A methionine on one of the target's strands sat in the middle of this site, offering both a greasy side chain and a free backbone group, with glutamates and an arginine-bearing loop nearby. The target was a redoxin domain-containing protein from Flavobacteriia, and the binder an antibody Fv. Every structure and binding outcome here came from computation, and none was measured.

Target: MQPTKLDKQLFLELIHDFENLRQWVYKGNKPAIIHFTAEWCAPCNEMRERLQKLAVEYNGAVEFYEVNVDEEEELAIEFGIVNIPSVLFIPEHGEPMMQPGPVAEQVLKGVIDKVLLELFRSAG

Starting Fv: VH: DVKLVESGGGLVKPGGSLKLSCAASGFTFERYWMSWVRQTPEKRLEWVAIILFAGDDTYYSDSVKGRFTISRDNAKNTLYLQMSSLKSEDTAMYYCTRPSGPVGSFSTQKYWGQGTSVTVSS VL: DIQMTQSPASLSASVGETVTITCRASGNIRRLLAWYQQKQGKSPQLLVYNANRLADGVPSRFSGSGSGTQYSLKINSLQPEDFGSYYCQHSYTLPSTFGGGTKLEIK

H: and L: mark the binder's heavy and light chains, each numbered sequentially, and unprefixed residues are the target's. At the start, H:Trp33 lay against that methionine, Met98, and hydrogen-bonded to its backbone, while CDR-H3 and CDR-L2 converged on Glu78. Each step was compared with the reference, meaning the best design so far.

H:D56I, H:P102R and L:R53Q together made predicted binding weaker. H:Asp56 had only grazed Val107, but H:Pro102 had rested on Trp24 and Pro96, and L:Arg53 had made a salt bridge to Glu78 and a hydrogen bond to the Phe18 backbone. The variant had no reliable pose. Glutamine cannot keep a salt bridge, though the blame could not be assigned to one swap.

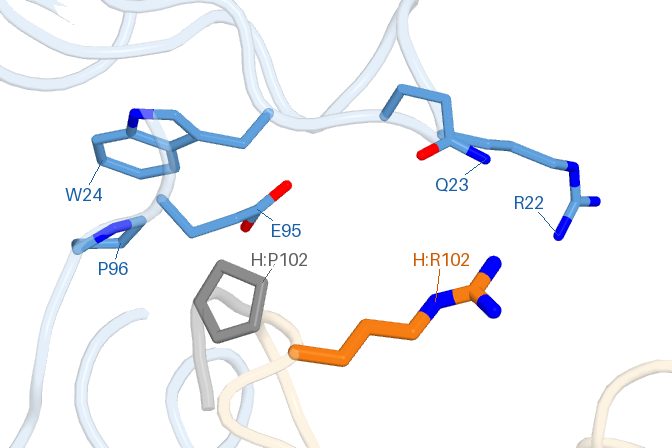
H:P102R near Trp24, Glu95 and Pro96, with the old side chain gray, the new one orange and target residues blue. In every panel, a dashed line is a polar contact in that particular model; only those that persist from model to model count as bonds in the text.

With L:A55E installed, the Fv was predicted to be an inferior binder. This CDR-L2 alanine had hydrogen-bonded to Arg22 through its backbone. Glutamate might seem a natural partner for arginine, but no dependable pose emerged. Perhaps the longer, charged side chain disturbed that close backbone approach.

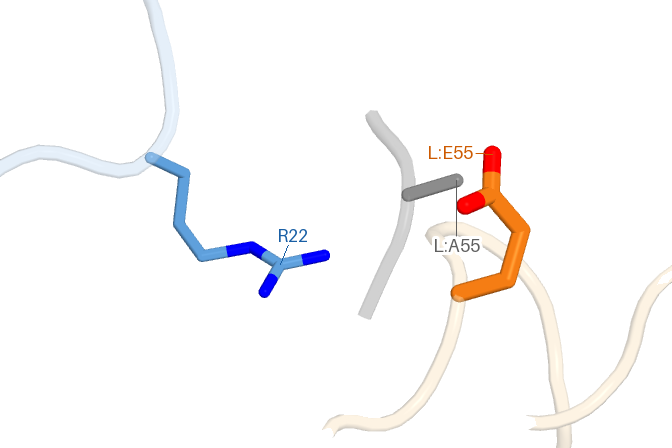
L:A55E beside Arg22.

If I had to sum up the prediction for L:R53Y in a word, it'd be worse. The arginine had linked CDR-L2 to Glu78 and the Phe18 backbone, and with tyrosine the Fv could not be placed convincingly. Since this swap came alone, it suggested that a long, positive side chain mattered at this acidic edge.

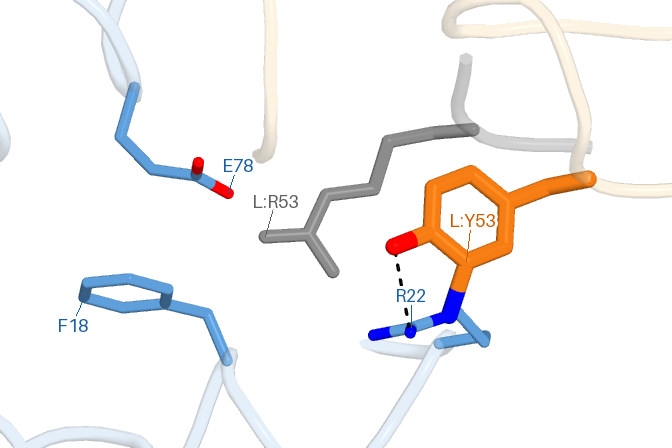
L:R53Y with Phe18, Arg22 and Glu78.

H:K110L, applied to the reference, yielded a looser binder in the model. The CDR-H3 lysine had made no steady contact with the target, yet the variant lacked a trustworthy pose. The contacts did not explain this.

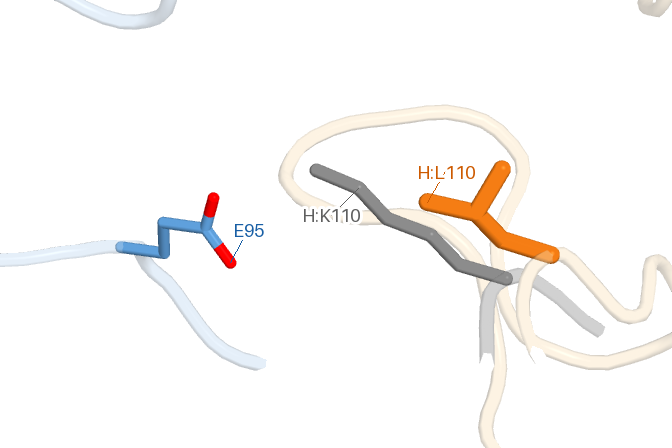
H:K110L and Glu95.

H:R31Q, H:D56Y and L:R53T weakened the computed binding and left the pose uncertain. H:Arg31 in CDR-H1 had lain along Met97 and Val115, while H:Asp56 had been marginal. Removing L:Arg53 and its salt bridge may have been enough, given the tyrosine result, so this said little about the heavy-chain swaps.

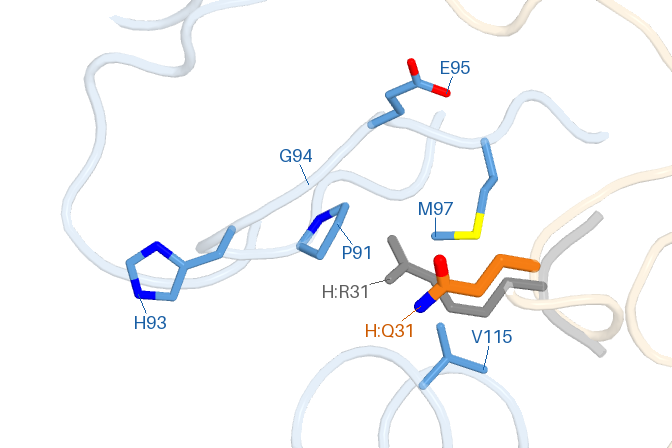
H:R31Q near Glu95, Met97 and Val115.

With H:P102F and H:G104P in place, the model predicted a poorer binder, with no settled pose. H:Pro102 had touched Trp24 and Pro96, and H:Gly104 had formed a backbone-to-backbone hydrogen bond with Glu78. Proline has no amide hydrogen and restricts the backbone, and phenylalanine needs far more room than proline. Either could have upset the tip of CDR-H3.

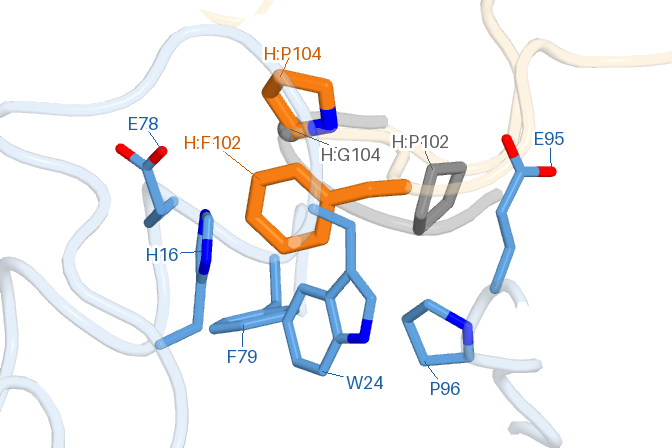
H:P102F and H:G104P near Trp24, Glu78, Phe79 and Pro96.

My one word for H:T28S plus H:F53S, going by the prediction, would be worse. H:Thr28 had only brushed Arg121, whereas H:Phe53 in CDR-H2 had covered a hydrophobic patch of Phe89, Met97 and Val111. The variant could not be docked with confidence. Serine is too small and polar to cover such a patch, making it the likelier cause.

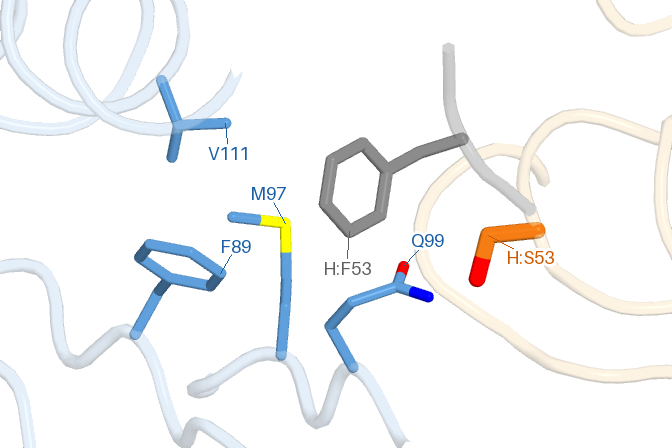
H:F53S facing Phe89, Met97 and Val111.

H:R31D, H:D56E and H:G101K gave a design expected to bind more loosely, again without a reliable pose. H:Arg31 had contacted Met97 and Val115, H:Asp56 had skimmed Val107, and H:Gly101 had no steady partner. A short acid on a nonpolar surface near Glu95 was one plausible problem, and a lysine replacing a flexible loop glycine was another.

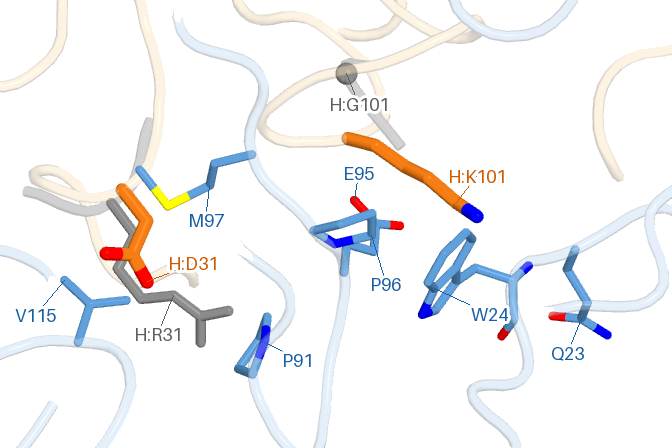
H:R31D and H:G101K laid onto the reference's pose, near Trp24, Glu95, Met97 and Val115.

H:L52F and H:D56T left predicted binding about the same. The phenylalanine kept leucine's contact with Gln99 and also reached Pro100, while the threonine had no steady partner. Elsewhere, H:Phe106 picked up Val82 and L:Arg31 picked up Ile77, but the H:Arg98 salt bridge to Glu95 and the L:Arg53 bond to Phe18 disappeared. Added packing seemingly offset lost polar contacts, and the starting design remained the reference.

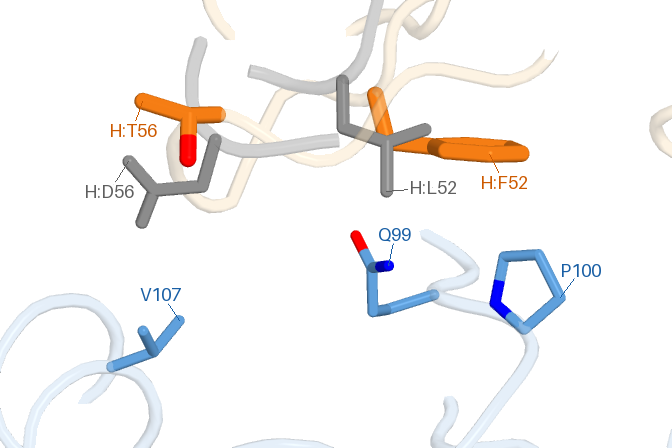
H:L52F and H:D56T by Gln99, Pro100 and Val107.

With H:A54L, H:V103P and L:L94I installed, the Fv was predicted to be a far superior binder. Leucine reached Gln99 and Val107, where alanine had made no steady contact. H:Val103 had leaned on Glu78, and its proline replacement met Arg22 and Gln23 instead. L:94 stayed clear of the target. H:Phe106 traded Pro100 for Leu88, H:Arg31 lost Val115, and H:Phe53 lost Val111. Extra hydrophobic cover and a stiffer CDR-H3 were both plausible explanations, though neither was isolated. This became the reference.

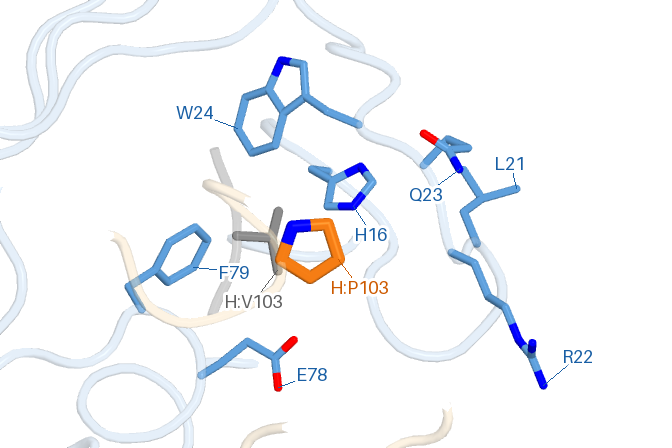
H:V103P near Arg22, Gln23 and Glu78.

In a word, the forecast for H:F53Q, H:K110S and L:D56S was worse, and by a wide margin. H:Phe53 had been lying across Phe89, Met97, Met98 and Gln99, whereas H:Lys110 had no steady contact and L:Asp56 only grazed Arg22 and Gln23. No credible pose remained. As with serine, putting a polar side chain on that patch was the leading suspect.

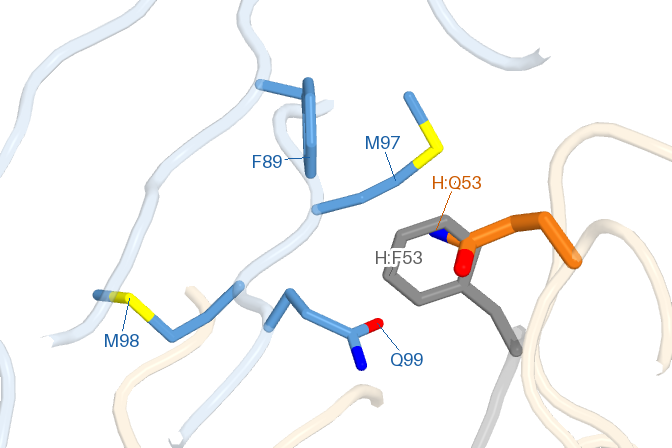
H:F53Q facing Phe89, Met97, Met98 and Gln99.

H:P102K and L:L54Q yielded a much looser binder in the model. The lysine found a hydrogen bond to the Arg22 backbone but gave up proline's packing on Trp24, Phe79 and Pro96. The glutamine lost leucine's light touch on Arg22. H:Pro103 shifted from Arg22 to Trp24, and the L:Arg30 salt bridge to Glu73 broke. Every large residue tried at H:102 had now appeared in a weaker design, hinting at limited room, although each came with other swaps.

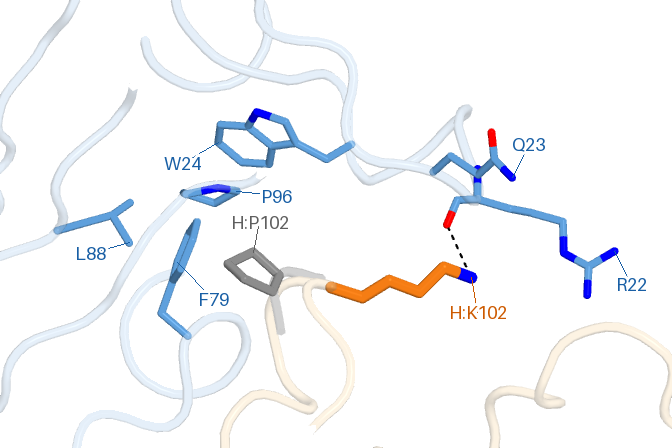
H:P102K among Arg22, Trp24, Phe79 and Pro96.

H:P102G made predicted binding stronger. Glycine only brushed Trp24, Glu95 and Pro96, so the position itself lost packing. However, H:Pro103 moved from Arg22 onto His16 and Glu78, and L:Leu54 settled against Arg22. Removing the ring probably let the neighbors seat better, consistent with a cramped spot. This became the reference.

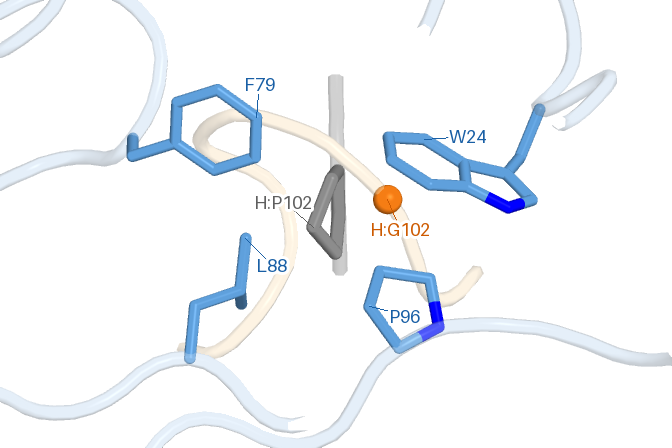
H:P102G near Trp24, Phe79 and Pro96.

With H:S105P and H:Q109P added, the Fv proved a superior binder in the prediction. H:Pro105 rested on Gly80, where serine had made no steady contact, and H:Tyr32 gained packing on Glu95. Neither residue at H:109 engaged the target. A target glycine leaves room for a ring to approach, and the prolines may also have steadied CDR-H3. Both were carried into the new reference.

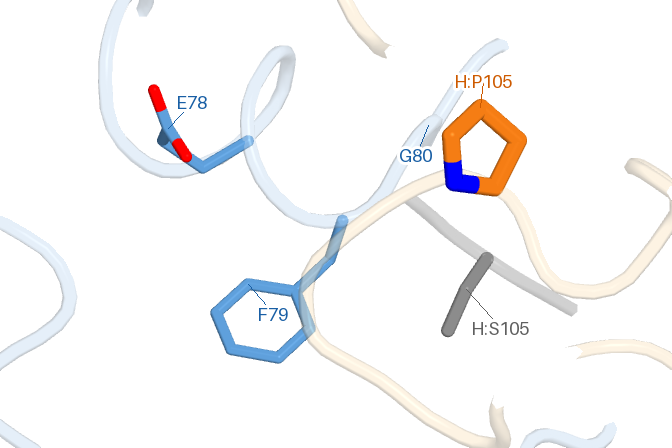
H:S105P beside Glu78, Phe79 and Gly80.

If I had to sum up the predicted effect of H:K110L, L:S91L and L:T93S in a word, it'd be neutral. None of these positions made steady target contact before or after, and the reference stayed. H:K110L alone had hurt the starting design, so its effect apparently depended on the surrounding sequence.

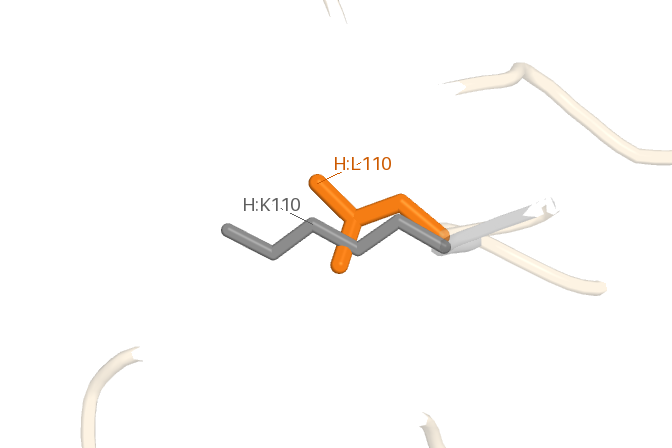
H:K110L, with no target residue close enough to be drawn.

The best design overall carried H:A54L, H:P102G, H:V103P, H:S105P, H:Q109P and L:L94I. It was predicted to bind far better than the start, with a confidently modelled interface.

Final Fv: VH: DVKLVESGGGLVKPGGSLKLSCAASGFTFERYWMSWVRQTPEKRLEWVAIILFLGDDTYYSDSVKGRFTISRDNAKNTLYLQMSSLKSEDTAMYYCTRPSGGPGPFSTPKYWGQGTSVTVSS VL: DIQMTQSPASLSASVGETVTITCRASGNIRRLLAWYQQKQGKSPQLLVYNANRLADGVPSRFSGSGSGTQYSLKINSLQPEDFGSYYCQHSYTIPSTFGGGTKLEIK

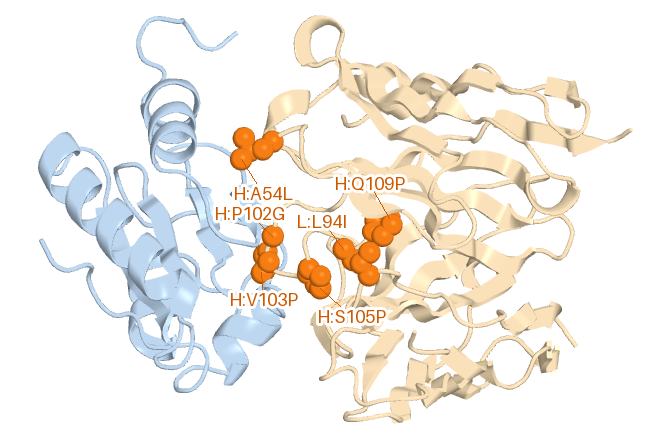
The whole final complex, with the target pale blue, the binder pale orange and side chains that differ from the start as orange spheres.

For this target, the predictions favored broad hydrophobic cover of the strand running from Met97 to Pro100. That meant H:Trp33 on Met98 and Pro100, H:Phe53 on Phe89 and Met97, H:Phe106 on Leu88 and Met98, and H:Leu54 reaching Val107. They also favored a compact CDR-H3 tip, with glycine at H:102, proline at H:103 against His16 and Phe79, H:Gly104 bonded to the Glu78 backbone, and proline at H:105 over Gly80. Arginines suited the acidic rim: L:Arg53 paired with Glu19 and Glu78, H:Arg98 with Glu95, and H:Arg31 with Glu118, although only the first was probed alone.

The clearest predicted penalties came from tyrosine at L:53 and glutamate at L:55, where alanine held Arg22 through its backbone. On the weaker evidence of combined swaps, the predictions also argued against polar residues at H:53, large ones at H:102, proline at H:104, and giving up the arginine at H:31.